# Tuning a nanobody against a PaaI family thioesterase

The target is a PaaI family thioesterase from Alphaproteobacteria, or possibly one domain of it. Enzymes of this family typically cleave acyl-CoA thioesters. The site lies mostly across β-strands, with some adjoining loops, and mixes charged, aromatic and aliphatic side chains.

Target sequence: MTTDVLADHPEGTLLHTMGHRRTIRFDEETGHVLLEFEAKASQCHSGNIVQGGFVTGWIDSAMAHAIIAKTGGTLIPLSLDIKIAFYAAAHPGIVRAEGWIERLGKRTAFVEGQLTDVDGTIIAKGMSTVRLVPAPDQRP

Starting nanobody: QVQLVESGGGLVRTGGSLRLSCAASGSGVRIALAKWYRQAPGLQREWIATIYLIGEIAYASSVEGRFTGSRENEETVYLYLNNLEPEDTAVYYCEVSVPSSFDNYWGQGTQVTVSS

Here is the predicted structure of the unmutated complex.
């Protein structure tokens, strides 16, 4: 039996596409998540190096889920910007994306994140400003 | 400016314990990720533990079960070294990442010496 809290969410299908393996931490009190993904060879360009867009996507997913955790999914974060600094190449294997809320306002939040390999080597750091909008009434 | 200080090293007998500390200081400083390494003379630096901002900890297999990391607060992390062996003799370093900074910071290291 899985205890992965994200397995039952509508975004679980998107998370699966991104290579989500498990949710290591999902802290609803603070809005803080640690997600584990598998980086696949199919996500690499030449040189067995993961394309930066996937690296960005993993960090963005963690930052967005920090908002979802904090608000119980009642607010949807819409990214206004995403800034990423790349420190090391990502390779196929396990990566961990951590996302947290730096500042939570009424209509706007500032979120931050980071991506590491299993040994904690820093691959990238991210920050984003998000607009907070009510979740749709209807779910698929 | 972020400044980083390791402390808590020393001389202990085999089977002893130490607590290493890694403390960051500076305006608005916050440790987003801390990694503990060690380096014995003539050897390559060895990763031993990573402490995430949320408090989750990953360990190298060589120290799992004997060493325990912890986060005291956003500015200070610890590494508890238990059941020490002479092979654990090394300089222990922490490397930290801070939010919204492109820089990583290293401390000067703290010496751990385990005598038989």
């Amino acid at each position: 039996m899985t205890t992965d809290v994200l397995a039952d969410h509508p975004e679980g299908t998107l998370l699966h596409t991104m290579g989500h393996r498990r949710t290591i931490r999902f802290d609803e009190e603070t809005g803080h998540v640690l997600l584990e993904f598998e980086a696949k060879a199919s996500q690499c360009h030449s040189g067995n190096i993961v394309q930066g867009g996937f690296v960005t996507g993993w960090i963005d997913s963690a930052m967005a889920h920090a908002i979802i955790a904090k608000t119980g999914g009642t607010l949807i974060p819409l990214s206004l910007d995403i800034k990423i600094a790349f420190y090391a190449a990502a390779h196929p294997g396990i990566v961990r994306a951590e996302g947290w809320i730096e500042r939570l306002g009424k209509r706007t939040a500032f979120v931050e994140g980071q991506l590491t390999d299993v040994d904690g080597t820093i691959i990238a750091k991210g920050m984003s400003t998000v607009r907070l909008v009510p979740a749709p009434d209807q779910r698929p | 400016q972020v400044q980083l200080v390791e402390s808590g090293g020393g001389l202990v007998r085999t089977g002893g314990s130490l607590r290493l500390s890694c403390a960051a200081s500076g305006s608005g400083v916050r440790i987003a990720l801390a990694k503990w390494y060690r380096q014995a003379p003539g050897l390559q630096r060895e990763w031993i533990a990573t402490i995430y901002l949320i408090g989750e900890i990953a360990y190298a297999s060589s120290v799992e079960g004997r060493f325990t990391g912890s986060r005291e607060n956003e500015e200070t992390v610890y590494l508890y070294l238990n059941n020490l062996e002479p092979e654990d003799t090394a300089v222990y370093y922490c490397e930290v990442s801070v939010p919204s900074s492109f820089d990583n910071y290293w401390g000067q290291g703290t010496q751990v010496t385990v005598s038989s």

Residues are numbered sequentially along each chain, not by an antibody scheme. Every structure and every effect on binding here is computed, not measured. Each trial mutates the best design so far and is judged against it.

## Arg30→Tyr

Q: Is Arg30→Tyr good or bad for predicted binding?

A: Very bad. In CDR1, the binder's Arg30 forms a salt bridge with the target's Glu102. With tyrosine there, no reliable binding arrangement emerges. The lost charge may matter, or the rigid ring may fit poorly, and this trial cannot separate the two. Arg30 stays.

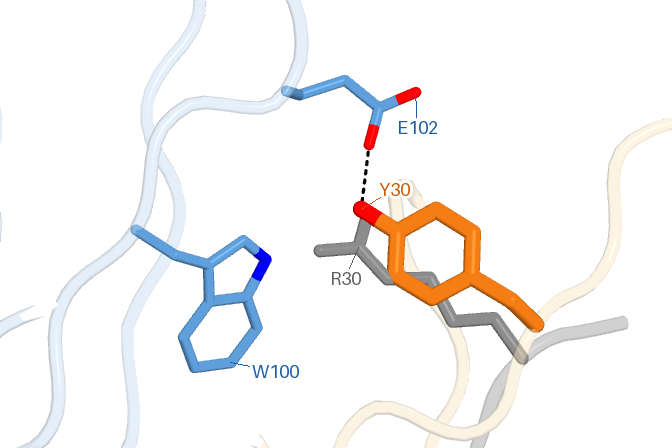
Arg30→Tyr near the target's Trp100 and Glu102, with the old side chain gray, the new one orange and target residues blue. Dashes in these pictures mark polar contacts in a single prediction; the text goes by what most predictions agree on, which may be fewer bonds.

## Ser97→Pro

Q: Is the Ser97→Pro variant predicted to bind the target worse?

A: Yes, far worse. The binder's Ser97, in CDR3, only grazes the target's Gln114, Ile122 and Lys125, yet the proline variant cannot be placed with confidence. Such light contacts don't explain the drop. Proline restricts the backbone and removes its NH, so it may distort the loop. Serine is kept.

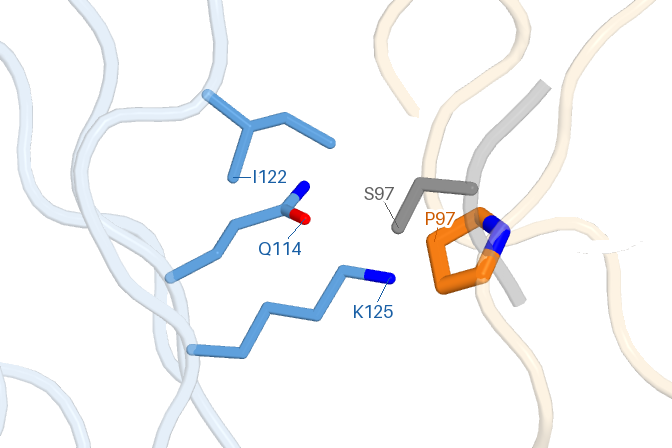
Ser97→Pro with the target's Gln114, Ile122 and Lys125.

## Leu33→Phe

Q: Is the interaction likely to be reinforced by Leu33→Phe?

A: No, it is predicted to be severely undermined. The binder's Leu33, in CDR1, nestles against the target's Gln114, Thr116 and Ile122. Phenylalanine leaves the model without a dependable complex. Both side chains are hydrophobic, so the likely trouble is a ring too large or too flat for the space. Leucine remains.

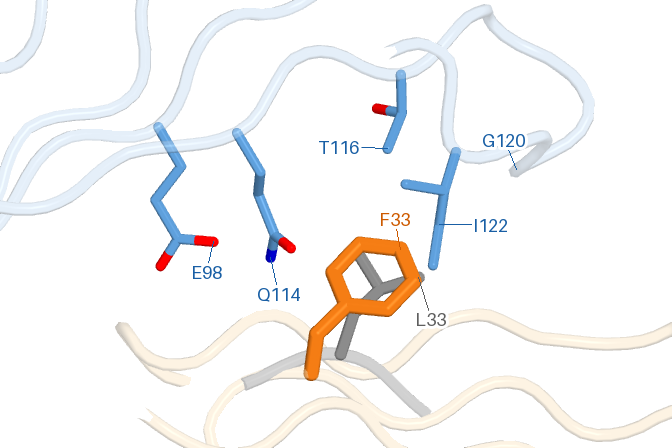
Leu33→Phe among the target's Gln114, Thr116 and Ile122.

## Tyr52→Leu

Q: What would you expect from Tyr52→Leu?

A: Expect much weaker binding. In CDR2, the binder's Tyr52 rests against the target's Leu34 and Glu98 and hydrogen-bonds to its Thr116. The leucine variant finds no convincing position on the target. Leucine has neither the broad ring nor the hydroxyl, and either loss could be responsible. The mutation is dropped.

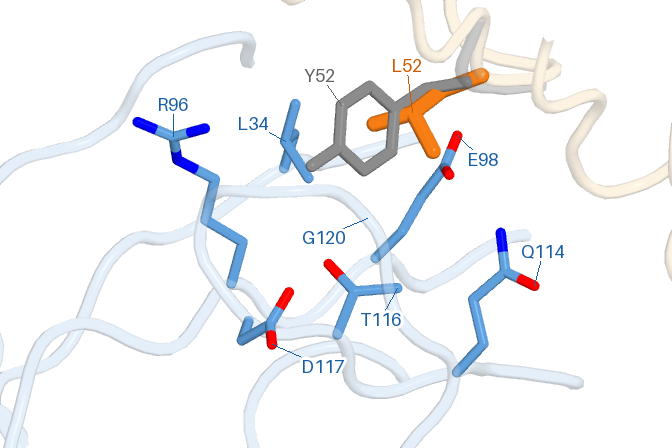
Tyr52→Leu, with the variant laid onto the earlier design's pose, near the target's Leu34, Glu98 and Thr116.

## Asn104→Ile

Q: How does Asn104→Ile change binding?

A: It boosts predicted binding greatly. The binder's Asn104, in CDR3, hydrogen-bonds to the target's Lys125. Isoleucine gives that up and leans against the target's Tyr87, whose ring is a natural partner for a nonpolar side chain.

The rest of the interface adjusts too. The target's Lys125 gains a backbone hydrogen bond from the binder's Val98 and contact with its Ser97, while framework Trp47 meets the target's Gly120. The binder's Lys35 and Thr50 lose hydrogen bonds to the backbone of the target's Gly120 and Asp119, and its Leu33 slips off the target's Ile122. The gain may reflect both the new hydrophobic contact and a reseated CDR3. Ile104 is carried forward.

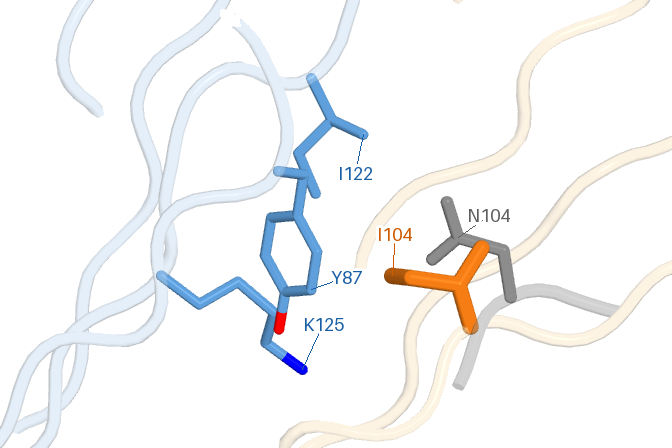
Asn104→Ile beside the target's Tyr87, Ile122 and Lys125.

## Ser100→Gly

Q: In which direction does Ser100→Gly push predicted binding?

A: Upward. The binder's Ser100, in CDR3, hydrogen-bonds to the target's Glu112 through both backbone and side chain. Glycine keeps only the backbone bond. Elsewhere, the binder's Leu33 and Glu95 settle against the target's Ile122, and its Trp47 reaches the target's Val118.

Glycine can adopt backbone angles that are awkward for other residues, which may let the loop sit more comfortably and outweigh the lost bond. Gly100 joins Ile104 in the best design so far.

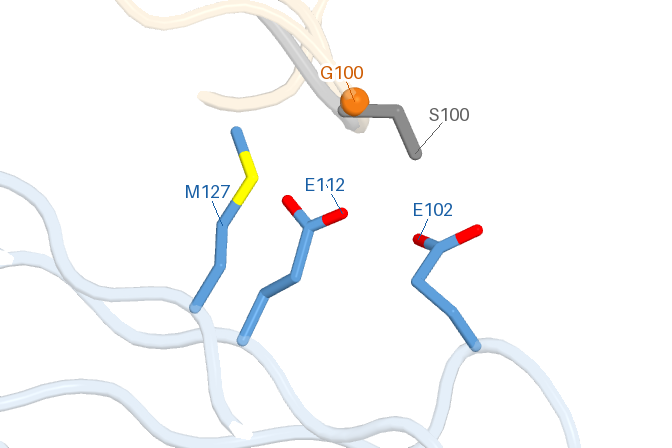
Ser100→Gly near the target's Glu102, Glu112 and Met127.

## Leu53→Lys

Q: Good or bad for predicted binding: Leu53→Lys?

A: Neither. The binder's Leu53, in CDR2, lies against the target's His32 and Trp100, and its backbone hydrogen-bonds to the target's Glu98. Lysine preserves all of this, probably because its long hydrocarbon stem can stand in for leucine. A backbone hydrogen bond from the binder's Ala32 to the target's Gln114 disappears at no evident cost. Leucine stays.

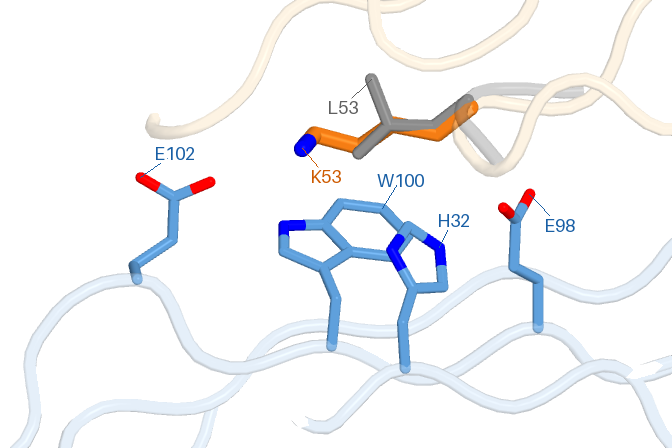
Leu53→Lys with the target's His32, Glu98 and Trp100.

## Ile104→Asn

Q: Is the Ile104→Asn variant expected to bind worse?

A: Yes, worse. This restores the original CDR3 residue with Gly100 now present. The binder's Ile104 touches the target's Tyr87 and Ile122. Asparagine keeps Tyr87 and recovers its hydrogen bond to the target's Lys125, but loses Ile122.

The binder's Glu95 also leaves the target's Ile122, and a backbone bond to the target's Lys125 shifts from the binder's Val98 to its Asp103. New contacts from the binder's Trp47 and Thr50 do not compensate. Nonpolar contact again appears more valuable here than a hydrogen bond, and Ile104 is retained.

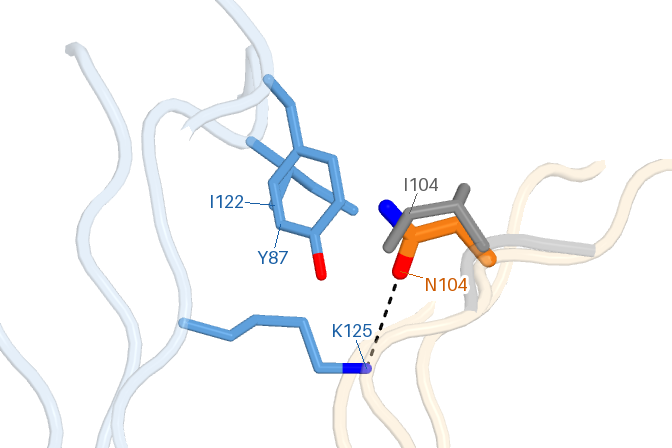
Ile104→Asn beside the target's Tyr87, Ile122 and Lys125.

## Phe102→Ile

Q: Is Phe102→Ile likely to reinforce the interaction?

A: No, it is likely to undermine it badly. The binder's Phe102, in CDR3, spreads across the target's Lys83, Ile84, Ala85, Lys125, Gly126 and Met127. Isoleucine reaches only Ala85, although the backbone hydrogen bond to the target's Tyr87 survives. The binder's Trp47 also rearranges its contacts, and its Glu95 loses the target's Ile122.

A shorter, branched side chain apparently cannot cover this patch as a flat ring does, so hydrophobicity alone seems insufficient. Phenylalanine is kept.

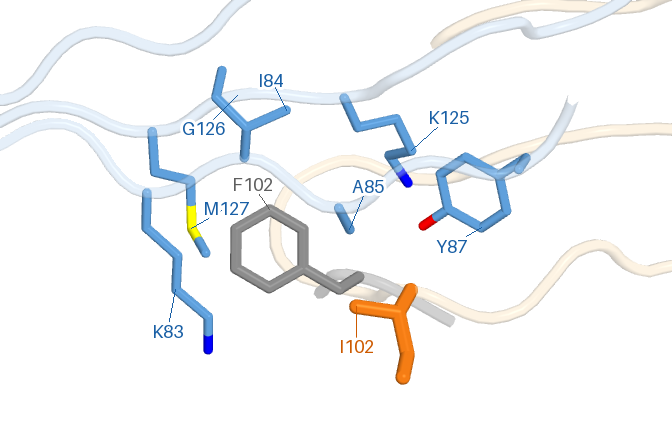
Phe102→Ile with the target's Lys83, Ile84, Ala85, Tyr87, Lys125, Gly126 and Met127.

## Pro99→Arg

Q: What should we expect if the binder carries Pro99→Arg?

A: Expect stronger binding, probably. At this stage the binder's Pro99, in CDR3, merely brushes the target's Glu102, Glu112 and Lys125. Arginine lies along the target's Glu102 and forms a salt bridge with it. The binder's Ala32 loses its backbone bond to the target's Gln114, and its Ser97 loses contact with the target's Lys125.

A long, positive side chain suits this acidic spot, which plausibly explains the gain. Arg99 is carried forward with Gly100 and Ile104.

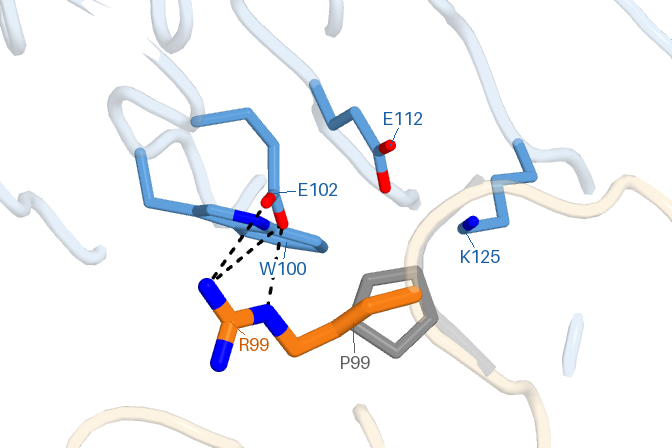
Pro99→Arg near the target's Trp100, Glu102, Glu112 and Lys125.

## Ser101→Trp

Q: What does Ser101→Trp do to binding?

A: It leaves predicted binding about as is. The binder's Ser101, in CDR3, holds the target's Lys125 through a backbone hydrogen bond. Tryptophan makes the same bond and adds no steady contact despite its size. The backbone seems to do the work at this position, and serine remains.

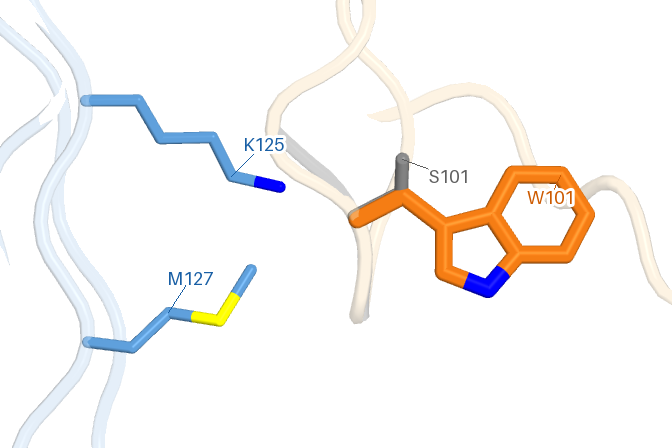
Ser101→Trp next to the target's Lys125 and Met127.

## Leu53→Trp

Q: Which way does Leu53→Trp move predicted binding?

A: Downward. Like leucine, tryptophan at this CDR2 position touches the target's His32 and Trp100 and keeps the backbone bond to its Glu98. The contacts therefore don't explain the decline. The bulky double ring may be harder to accommodate, but that is a guess. Leu53 is retained.

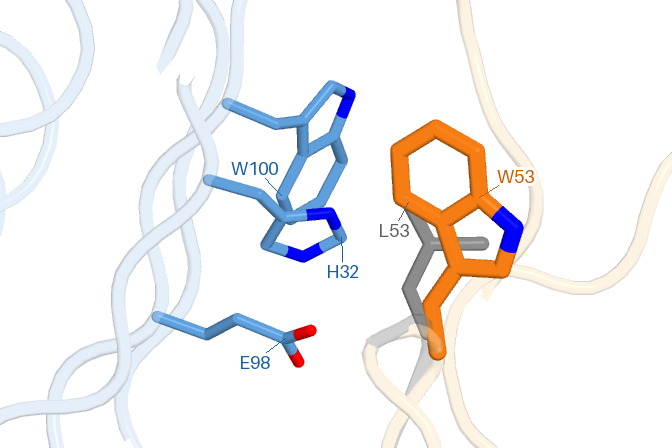
Leu53→Trp with the target's His32, Glu98 and Trp100.

## Leu53→Tyr

Q: Is Leu53→Tyr predicted to be good or bad for binding?

A: Neither good nor bad. Tyrosine reproduces leucine's contacts with the target's His32, Trp100 and Glu98. This CDR2 position thus accepts aliphatic, charged and aromatic side chains, and only the largest one tried fares worse. That suggests a loose fit with a size limit. Leucine stays in place.

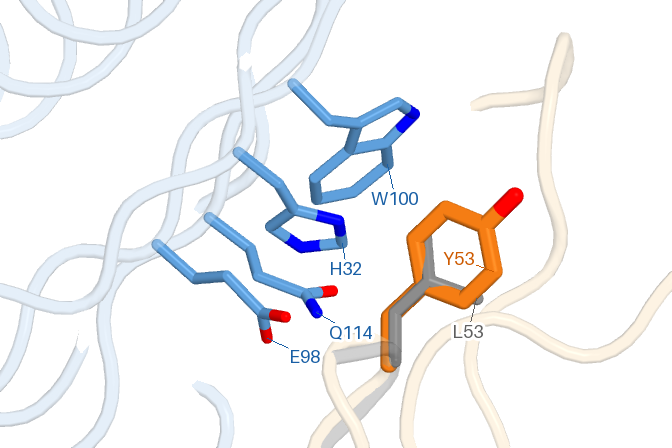
Leu53→Tyr near the target's His32, Glu98, Trp100 and Gln114.

## Phe102→Tyr

Q: Will the Phe102→Tyr variant bind worse, according to the model?

A: No, about equally. Tyrosine covers nearly the same target patch as the binder's Phe102 and keeps the backbone bond to the target's Tyr87. It loses contact with the target's Ile84 and adds a hydrogen bond to the backbone of its Lys83. Set beside the isoleucine result, this points to the aromatic ring as the important feature, with the hydroxyl bringing no net benefit. Phe102 is kept.

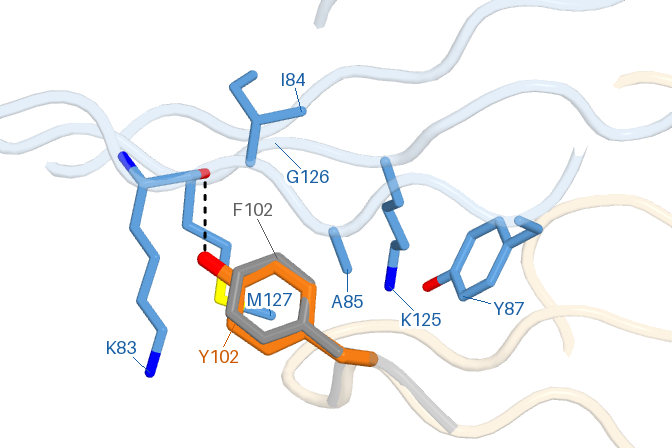
Phe102→Tyr with the target's Lys83, Ile84, Ala85, Tyr87, Lys125, Gly126 and Met127.

## Leu33→Val

Q: Is the interaction likely to be strengthened by Leu33→Val?

A: No, it is likely left as is. The binder's Leu33 now touches the target's Gln114 and Ile122, and the smaller valine reaches both. Given the earlier phenylalanine result, this CDR1 position seems to tolerate shrinking better than growing. Leucine remains.

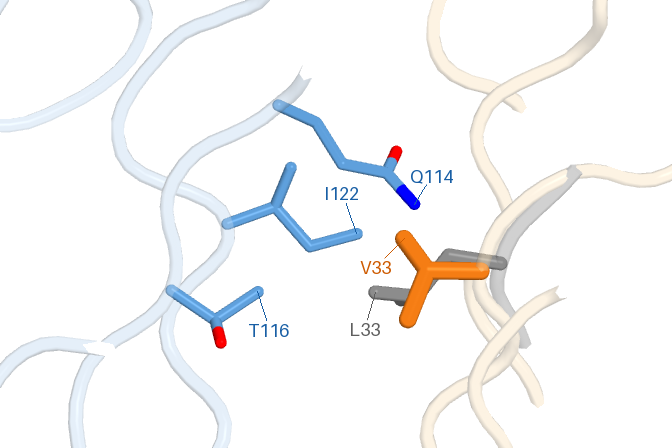
Leu33→Val beside the target's Gln114, Thr116 and Ile122.

## Arg30→Lys

Q: What would you expect of Arg30→Lys?

A: Expect roughly unchanged binding. The salt bridge from the binder's Arg30 to the target's Glu102 disappears, and lysine makes no lasting contact with the target. The bridge is evidently dispensable in this design, perhaps because the binder's Arg99 now engages the same glutamate. Tyrosine was tried before Arg99 arrived, so its poor showing could reflect its ring, its lack of charge or that different background. Arg30 stays.

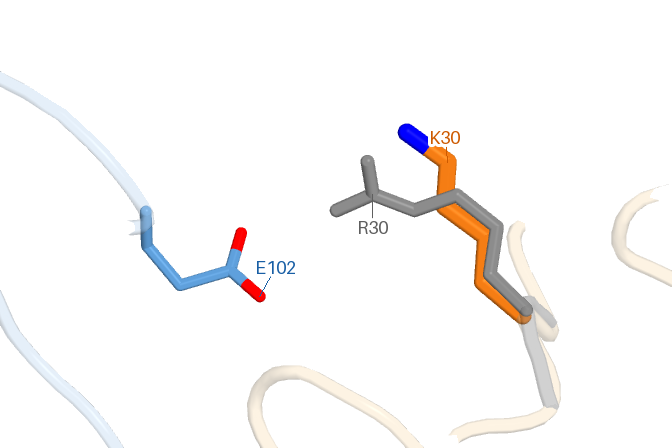
Arg30→Lys near the target's Glu102.

## The resulting design

The best design overall carries Pro99→Arg/Ser100→Gly/Asn104→Ile, all in CDR3. It is predicted to bind far better than the starting nanobody, and its interface is modelled with confidence.

Final nanobody: QVQLVESGGGLVRTGGSLRLSCAASGSGVRIALAKWYRQAPGLQREWIATIYLIGEIAYASSVEGRFTGSRENEETVYLYLNNLEPEDTAVYYCEVSVRGSFDIYWGQGTQVTVSS

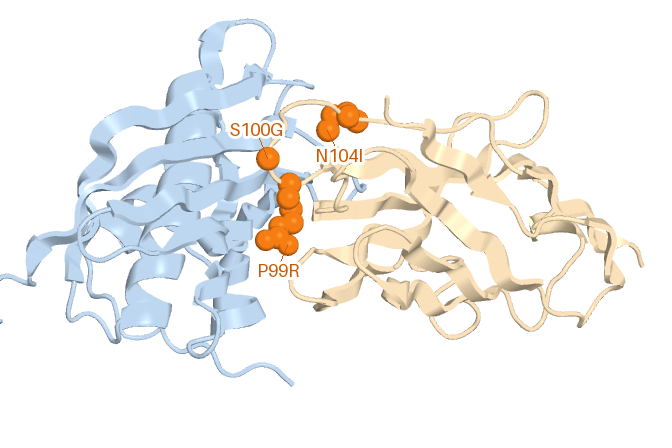
The whole final complex, with the target pale blue, the binder pale orange and side chains that differ from the start as orange spheres.

## What this target wants from a binder

In CDR3, the predictions favor an aromatic ring at binder position 102, either phenylalanine or tyrosine, covering the target patch around Ala85, Gly126 and Met127. They favor nonpolar isoleucine at 104 against the target's Tyr87 and Ile122, arginine at 99 facing its Glu102, and glycine at 100. Backbone hydrogen bonds to the target's Tyr87, Glu112 and Lys125 secure the loop.

In the other loops, they favor tyrosine at binder position 52, reaching the target's Leu34, Glu98 and Thr116, and a modest aliphatic side chain at 33. Position 30 accepts arginine or lysine, while 53 and CDR3's 101 allow some variety. The binder's Lys35, Trp47, Ile54 and Glu56 also contact the target, but are never varied.

The predictions argue against tyrosine at binder position 30, phenylalanine at 33, tryptophan at 53, proline at 97 and asparagine at 104, and against replacing the ring at 52 or 102 with an aliphatic side chain.